Mutating a minibinder against a DUF1795 protein

The target, a DUF1795 domain-containing protein from Planctomycetales (possibly one domain of it): MPVVCELPGARFEYPENWELEDASQQQTAQVTVLAPGTGMWQITQHPANAEAEPLFDEAIAALRKEYREIEVLPATDALEGRELTGFDVNFFYLDLVVSIWLRAVPTPQGLYMVMCQAEDRELQQVGPVFRAMIASLLRSLPK

The starting binder, 78 residues long: NDEEEEELIKRLIMFMIFMSVYGVADFRSFFERHIDEYAELLARRAGSDLLEDVDVSSLSDEEFERLLREMIDELARR

The two are predicted to dock like this:
């Protein structure tokens, strides 16, 4: 049975056995949902007039600063009649293959950035859940 | 068991990666809820008392990040 998390002008659903961490500050939503394994799904609110590309660049730059030889690939998802663009990031660290998905969802209440992370080996199992959570977010938005 | 211990180690590594982008605030409450599991892991796998008498809620973000990195270093050396 999914659990609902409410955000300004949006909401998403997540599995009840995942753990929600709410680090929102006064006017900035920041929520992370942790899977039992390595999966992590996070959403952050940015101003509605923010541009997605600089935010992607900033996240990627932060990763490049700490991890060498990361692979960054443009990505597109078709979900709920919408086309979401962003990036997939992959790299090795301490014998793990790390996979990260970066996506942006513009709404009247803010530009929402979604970051999904998992060890690549778990992605076959948790990736569909990540997509379902994004889909639930999209379903909550005005058409 | 060994499988549960490996999962705890993987999660810790993944937290460090995630914090590179968004900082530490999202993980402090999670870590506090699971601190006994990590303390037991450190004792069993590394012989370490690193978490003994630690009050996570009193740590600065920098101190918390440093603690997590040291935990990974302790566990990876085994």
């Amino acid at each position: 049975m999914p659990v609902v998390c409410e955000l300004p002008g949006a909401r998403f659903e997540y599995p009840e056995n995942w753990e929600l961490e709410d680090a929102s500050q006064q006017q900035t939503a920041q929520v992370t949902v942790l899977a039992p394994g390595t999966g992590m799904w996070q959403i952050t609110q940015h101003p509605a007039n923010a541009e997605a590309e600089p935010l992607f660049d900033e996240a990627i730059a932060a990763l490049r600063k700490e991890y060498r030889e990361i692979e960054v690939l443009p990505a597109t998802d078709a979900l709920e009649g919408r086309e979401l663009t962003g990036f997939d990031v992959n790299f090795f660290y301490l014998d793990l293959v790390v996979s990260i998905w970066l996506r942006a969802v513009p709404t009247p209440q803010g530009l929402y950035m979604v970051m999904c992370q998992a060890e690549d080996r778990e992605l076959q199992q948790v990736g569909p859940v990540f997509r379902a959570m994004i889909a639930s977010l999209l379903r909550s938005l005005p058409k | 068991n060994d499988e549960e211990e490996e999962e705890l180690i993987k999660r810790l590594i993944m937290f460090m990666i995630f914090m590179s982008v968004y900082g530490v605030a999202d993980f402090r409450s999670f870590f506090e809820r699971h601190i006994d599991e990590y303390a037991e892991l450190l004792a069993r796998r590394a012989g370490s008392d690193l978490l003994e008498d630690v009050d996570v809620s009193s740590l600065s973000d920098e101190e918390f990040e440093r603690l997590l990195r040291e935990m990974i270093d302790e566990l990876a050396r085994r």

The binder's first helix lies across target strands bearing Leu34, Met40, Phe91, Tyr93, Val98 and Met115, beside a target helix carrying Tyr67. The binder's following loop and second helix meet a polar patch of target Glu19, Glu21, Gln30, Thr32 and Gln42. All structures, and all verdicts on whether binding improves, weakens or holds, are computed rather than measured. Each candidate mutates the working design, the best binder so far.

Candidate 1. Phenylalanine in place of Arg11, threonine in place of Ile17 and glutamine in place of Arg69 are together computed to be strongly unfavorable. Position 11 gives up hydrogen bonds to the target backbone at Ala35, Pro36 and Gly37. Thr17 hydrogen-bonds to target Tyr67 but loses Tyr93, Val98 and Gln117, suggesting a poor match for this largely hydrophobic pocket. Gln69 makes no lasting contact.

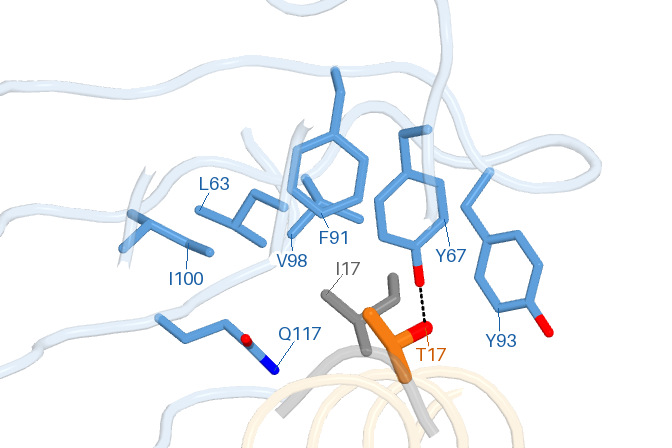
Threonine in place of Ile17 near target Tyr67, Phe91 and Tyr93, with old side chains gray, new ones orange and target residues blue. Throughout, dashed lines are the polar contacts of just the one model drawn; the text follows the consensus of the predictions, so the two can differ.

Candidate 2. With isoleucine in place of Met14 and phenylalanine in place of Met16, the binder is inferior by the score. Ile14 exchanges target Ala118 for Met40, and Phe16 reaches target Tyr93. Elsewhere, binder Ile17 loses target Gln117, so the new shapes may disturb neighboring packing.

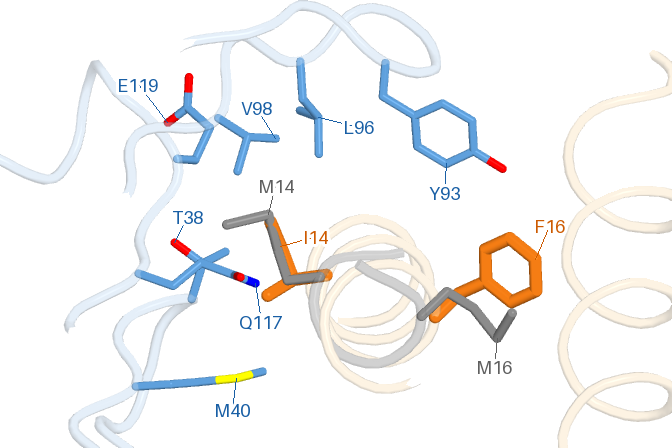
Isoleucine in place of Met14 and phenylalanine in place of Met16, with target Met40, Tyr93 and Leu96.

Candidate 3. Valine in place of Ile17 and serine in place of Asp26 are computed to be favorable, and this becomes the working design. Valine keeps all of isoleucine's partners with one carbon fewer. Ser26 retains hydrogen bonds to target Gln30 and Gln42, though not Thr32. Removing a negative charge near the target's glutamates may help, but neither mutation is tested alone.

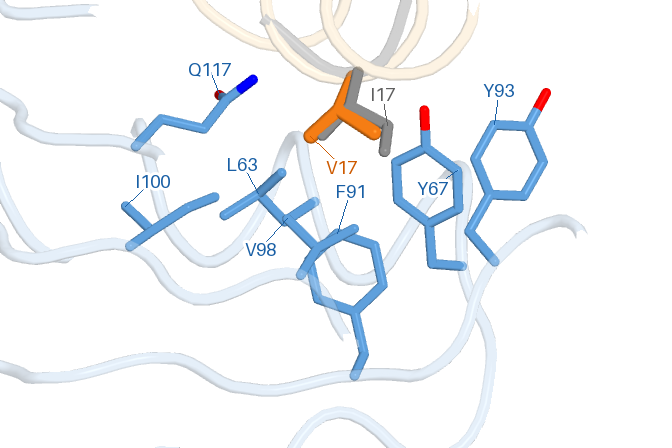
Valine in place of Ile17, with target Tyr67, Phe91, Tyr93 and Val98.

Candidate 4. Valine in place of Phe15, isoleucine in place of Val17 and tyrosine in place of Arg69 give a design inferior by the score. Val15 still touches target Met40 but falls short of Leu34, and Tyr69 cannot form arginine's salt bridge to target Glu66. Either loss could matter, while position 17 keeps the same partners.

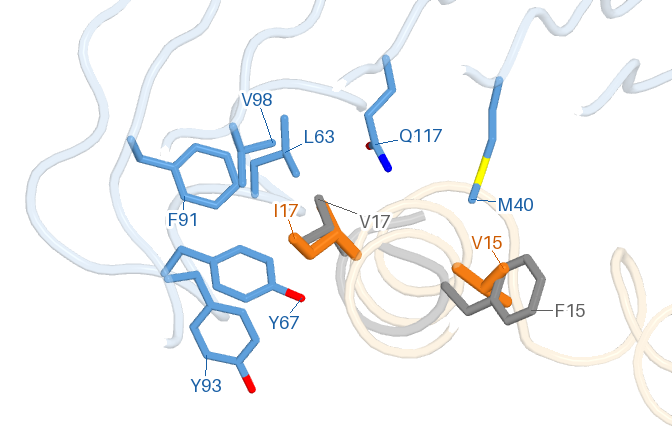
Isoleucine in place of Val17 and valine in place of Phe15, with target Met40, Tyr67 and Phe91.

Candidate 5. Isoleucine in place of Ser20 and glutamine in place of Ser29 leave the score about level, so the working design stands. Ile20 trades a hydrogen bond to target Tyr67 for packing against Ala62, Leu63, Glu66 and Tyr67. Gln29 keeps the backbone hydrogen bond to target Glu21 but loses the side-chain one. Gains and losses may cancel.

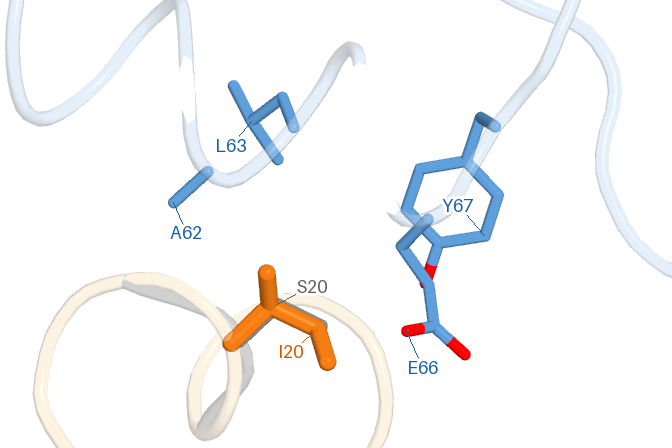
Isoleucine in place of Ser20, with target Ala62, Leu63, Glu66 and Tyr67.

Candidate 6. Phenylalanine in place of Glu7, with lysine in place of Arg11, is computed to be unfavorable. Phe7 removes a like-charge pairing with target Glu122 and rests on Pro36 and Gly37. Lys11 bonds to the target backbone at Ala35 and Gly37 but misses Pro36. Farther away, binder Phe30 loses target Glu19 and Glu21, perhaps reflecting a small shift of the binder.

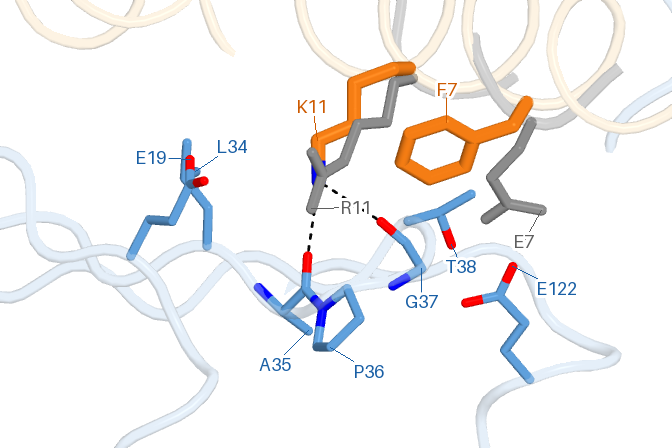
Lysine in place of Arg11 and phenylalanine in place of Glu7, with target Ala35, Pro36, Gly37 and Glu122.

Candidate 7. Leucine in place of Glu7 and alanine in place of Ser20 are computed to be roughly neutral and are not kept. Leu7 touches target Gly37, while Ala20 packs against target Glu66 and drops the bond to Tyr67. Again, serine's hydroxyl looks dispensable.

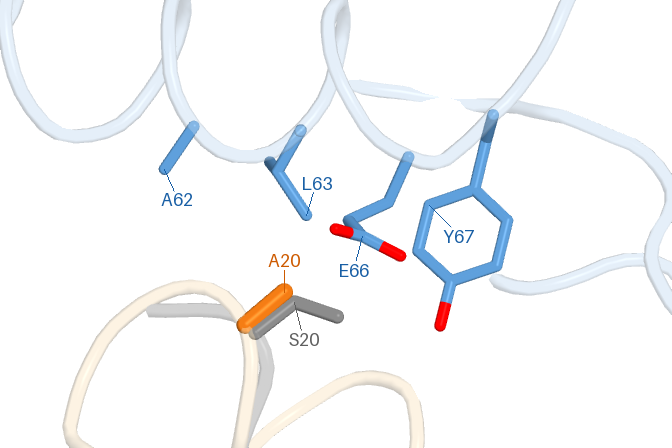
Alanine in place of Ser20, with target Glu66 and Tyr67.

Candidate 8. Leucine in place of Lys10 and lysine in place of Arg28 make the binder inferior by the score. Leu10 keeps target Leu96 and avoids the like charge of Arg121, but loses Thr38. Lys28 gives up a marginal contact with target Glu21. Lysine at 10 pairs with target Glu119 in some models, so its charge may be useful.

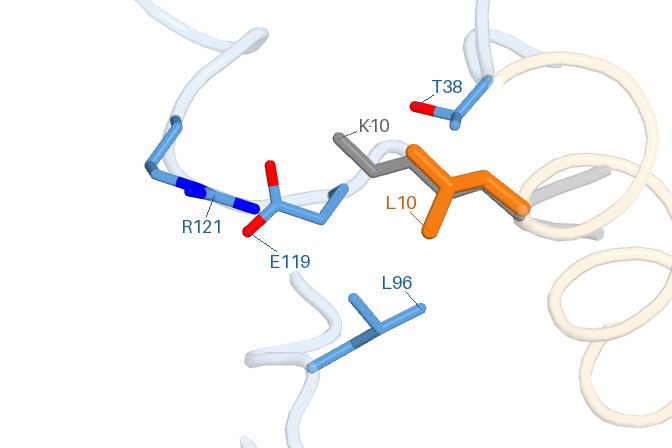
Leucine in place of Lys10, with target Thr38, Leu96, Glu119 and Arg121.

Candidate 9. The score hardly moves with leucine in place of Phe18 and glutamine in place of Tyr22, and neither is adopted. Leu18 only grazes the surface that the ring covered, including target Met40 and Met115. Gln22 loses Met115 but hydrogen-bonds to target Gln30 and Gln42, which may offset the looser packing.

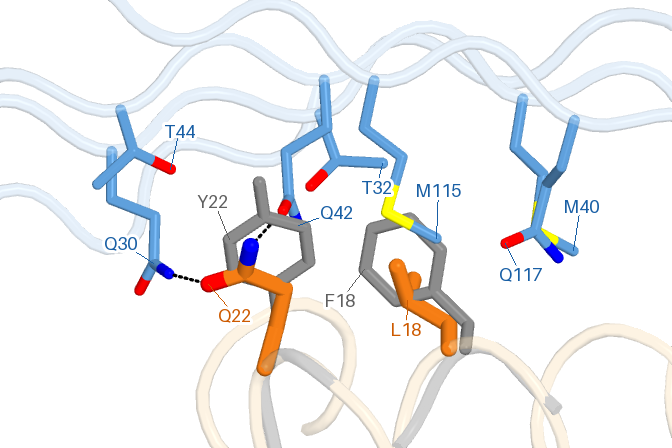
Leucine in place of Phe18 and glutamine in place of Tyr22, with target Gln30, Met40, Gln42 and Met115.

Candidate 10. Glutamate in place of Phe27 and threonine in place of Phe30 are computed to be unfavorable. Thr30 adds a hydrogen bond to target Glu21 and keeps Leu34, but no longer covers Glu19. Glu27 makes only glancing contacts and brings negative charge near Glu21, a plausible cost.

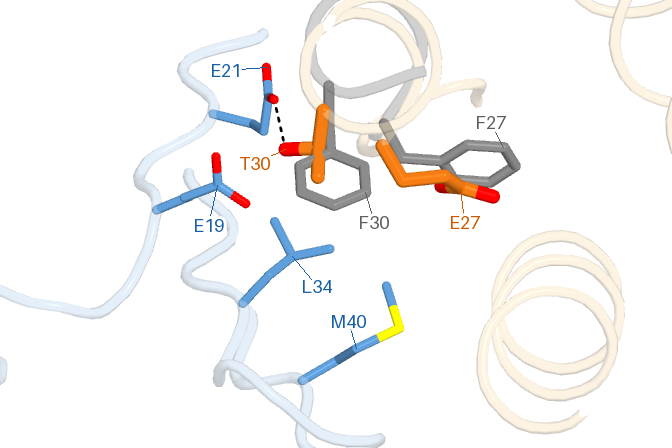
Threonine in place of Phe30 and glutamate in place of Phe27, with target Glu19, Glu21 and Leu34.

Candidate 11. Valine in place of Met16 and glycine in place of Ser29 yield a binder superior by the score, and both carry forward. Position 16 exchanges a backbone hydrogen bond to target Tyr67 for packing on Tyr93. Gly29 keeps only the backbone bond to target Glu21. Phenylalanine at 16 also reached Tyr93, so the contacts do not readily explain the gain.

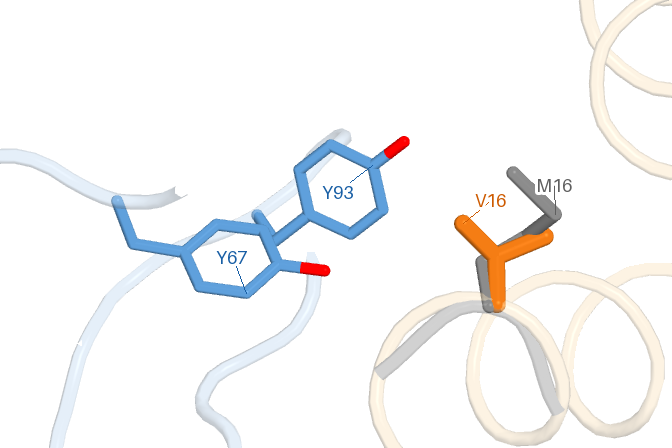
Valine in place of Met16, with target Tyr67 and Tyr93.

Candidate 12. With glutamine in place of Met14 and glycine in place of Ser20, the result is far inferior by the score. Gln14 gains a hydrogen bond to target Gln117 but leaves the hydrophobic Leu96 and Val98. Gly20 loses the bond to target Tyr67, as isoleucine and alanine did without apparent harm. Lost packing at 14 and glycine's tendency to loosen helices are the likelier causes.

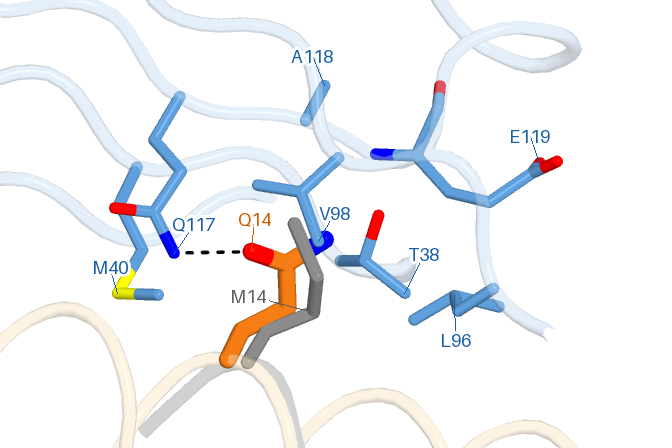
Glutamine in place of Met14, with target Leu96, Val98 and Gln117.

Candidate 13. Aspartate in place of Phe15, leucine in place of Phe18 and phenylalanine in place of His34 are computed to be highly unfavorable. Asp15 loses target Leu34 and puts a charge by the nonpolar Met40. Leu18 loses target Gln117, and Phe34 forfeits the hydrogen bond to target Glu19. Leucine at 18 was tolerated in candidate 9, which points toward the other mutations.

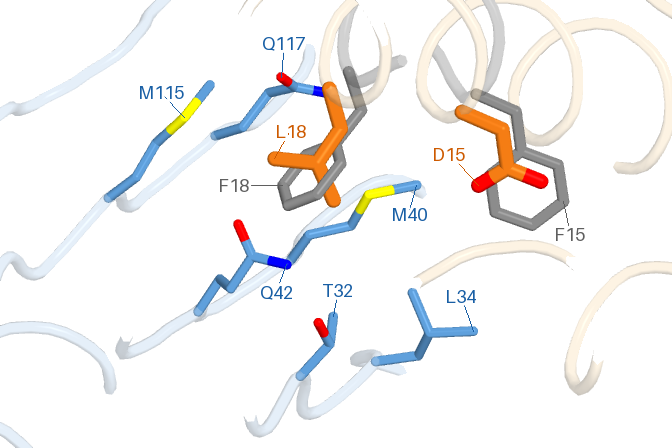
Leucine in place of Phe18 and aspartate in place of Phe15, with target Leu34, Met40 and Gln117.

Candidate 14. Lysine in place of Arg11, asparagine in place of Tyr22 and tyrosine in place of Phe30 are superior by the score, making a new working design. Asn22 leaves target Met115 but hydrogen-bonds to Gln42, a natural partner for an amide. Tyr30 preserves phenylalanine's contacts, and binder Phe18 and Ser26 gain contact with target Thr32. Lys11 bonds to target Ala35 and Gly37 just as in the unfavorable candidate 6, so its own contribution is uncertain.

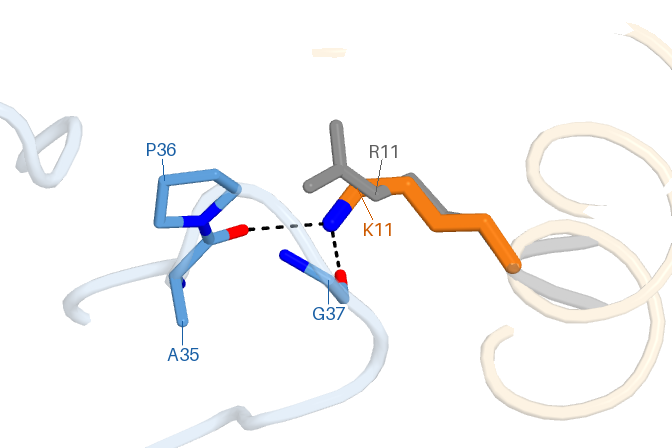
Lysine in place of Arg11, with target Ala35, Pro36 and Gly37.

Candidate 15. Tryptophan in place of Phe15 and methionine in place of Val17 are computed to be very unfavorable. Although both are larger, Trp15 loses target Leu34 and Met17 loses target Gln117. Shape seems to matter more than hydrophobic bulk here.

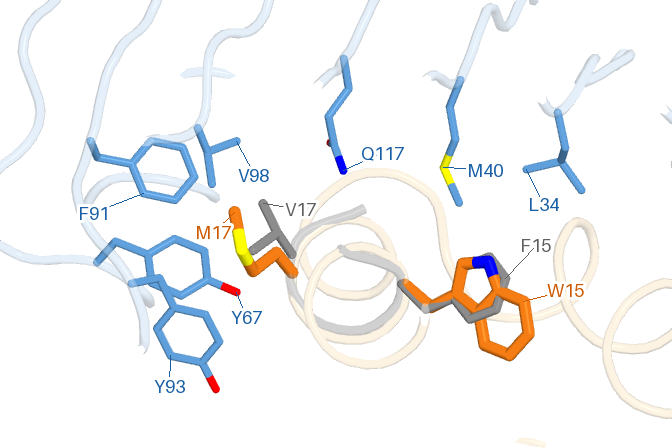
Methionine in place of Val17 and tryptophan in place of Phe15, with target Leu34, Met40, Tyr93 and Gln117.

Candidate 16. Phenylalanine in place of Ala25 and lysine in place of Arg69 leave the binder far inferior by the score. Phe25 packs against target Ala23, Gln30 and Thr32, while binder Ser26 loses its bonds to target Thr32 and Gln42, possibly crowded out. Lys69 keeps the positive charge but not the salt bridge to target Glu66.

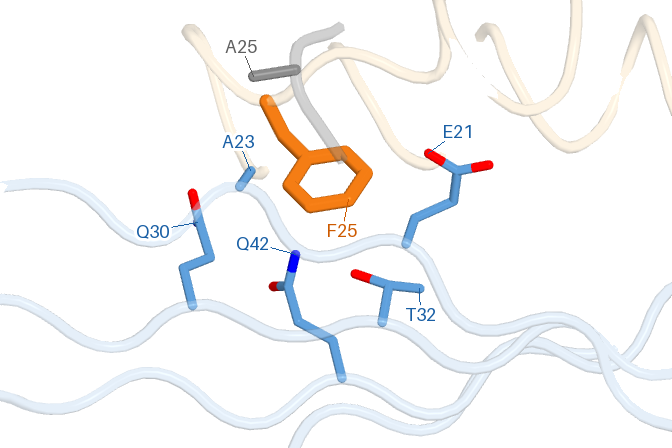
Phenylalanine in place of Ala25, with target Ala23, Gln30, Thr32 and Gln42.

Candidate 17. Asparagine in place of Glu7, proline in place of Lys10 and methionine in place of Phe15 are computed to be unfavorable. Asn7 bonds to the backbone of target Pro36. Pro10 still touches target Leu96 but may distort the binder's helix, and Met15, like every substitute for Phe15, loses target Leu34.

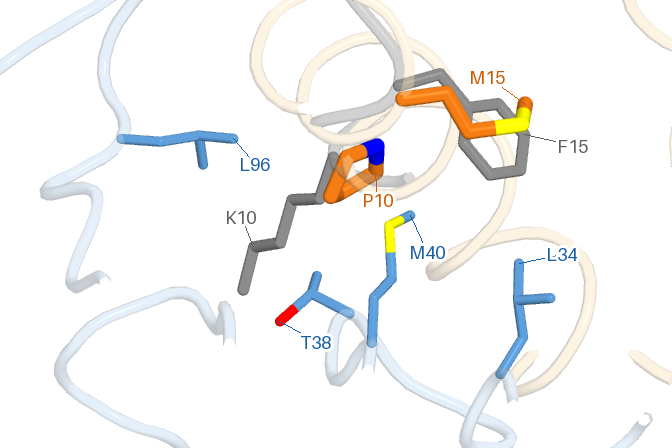
Proline in place of Lys10 and methionine in place of Phe15, with target Leu34, Met40 and Leu96.

The best design is candidate 14, which carries the mutations of candidates 3, 11 and 14. It is far superior to the start by the score, and its interface is predicted with confidence.

Its sequence: NDEEEEELIKKLIMFVVFMSVNGVASFRGYFERHIDEYAELLARRAGSDLLEDVDVSSLSDEEFERLLREMIDELARR

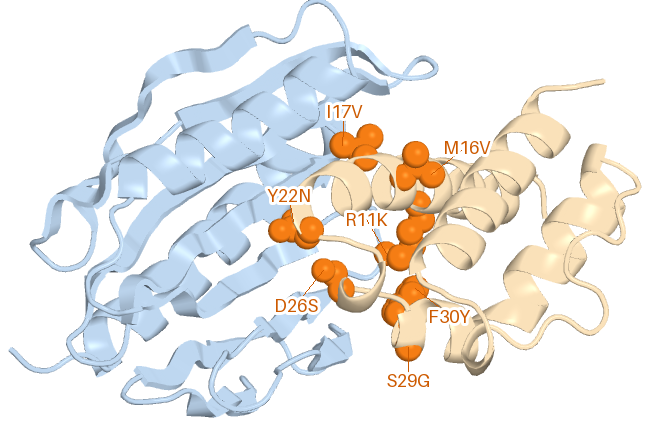
The final complex, with the target pale blue, the binder pale orange and side chains that differ from the start as orange spheres.

The predictions favor a closely fitted hydrophobic face on the binder's first helix, though mutations always came in groups and individual credit is inferred. Met14 covers target Leu96 and Val98, Phe15 spans Leu34 and Met40, and a compact valine at 17 sits among Tyr67, Phe91 and Tyr93. The unmutated Ile13 and Val21 extend this face, as does Phe18, where leucine can be tolerated.

Around this core, the predictions favor a positive side chain at 11 for the backbone of the target's Ala35 to Gly37 loop, and small polar residues at 22 and 26 for target Gln42. An aromatic ring at 30, with Arg33 and His34, suits the patch around target Glu19 and Glu21. Lys10 and Arg69 appear worth keeping, while position 20 accepts serine, alanine or isoleucine. They argue against polar residues at 14, 15 or 17, extra bulk at 15, 17 or 25, acid near Glu21, and proline or glycine within the first helix.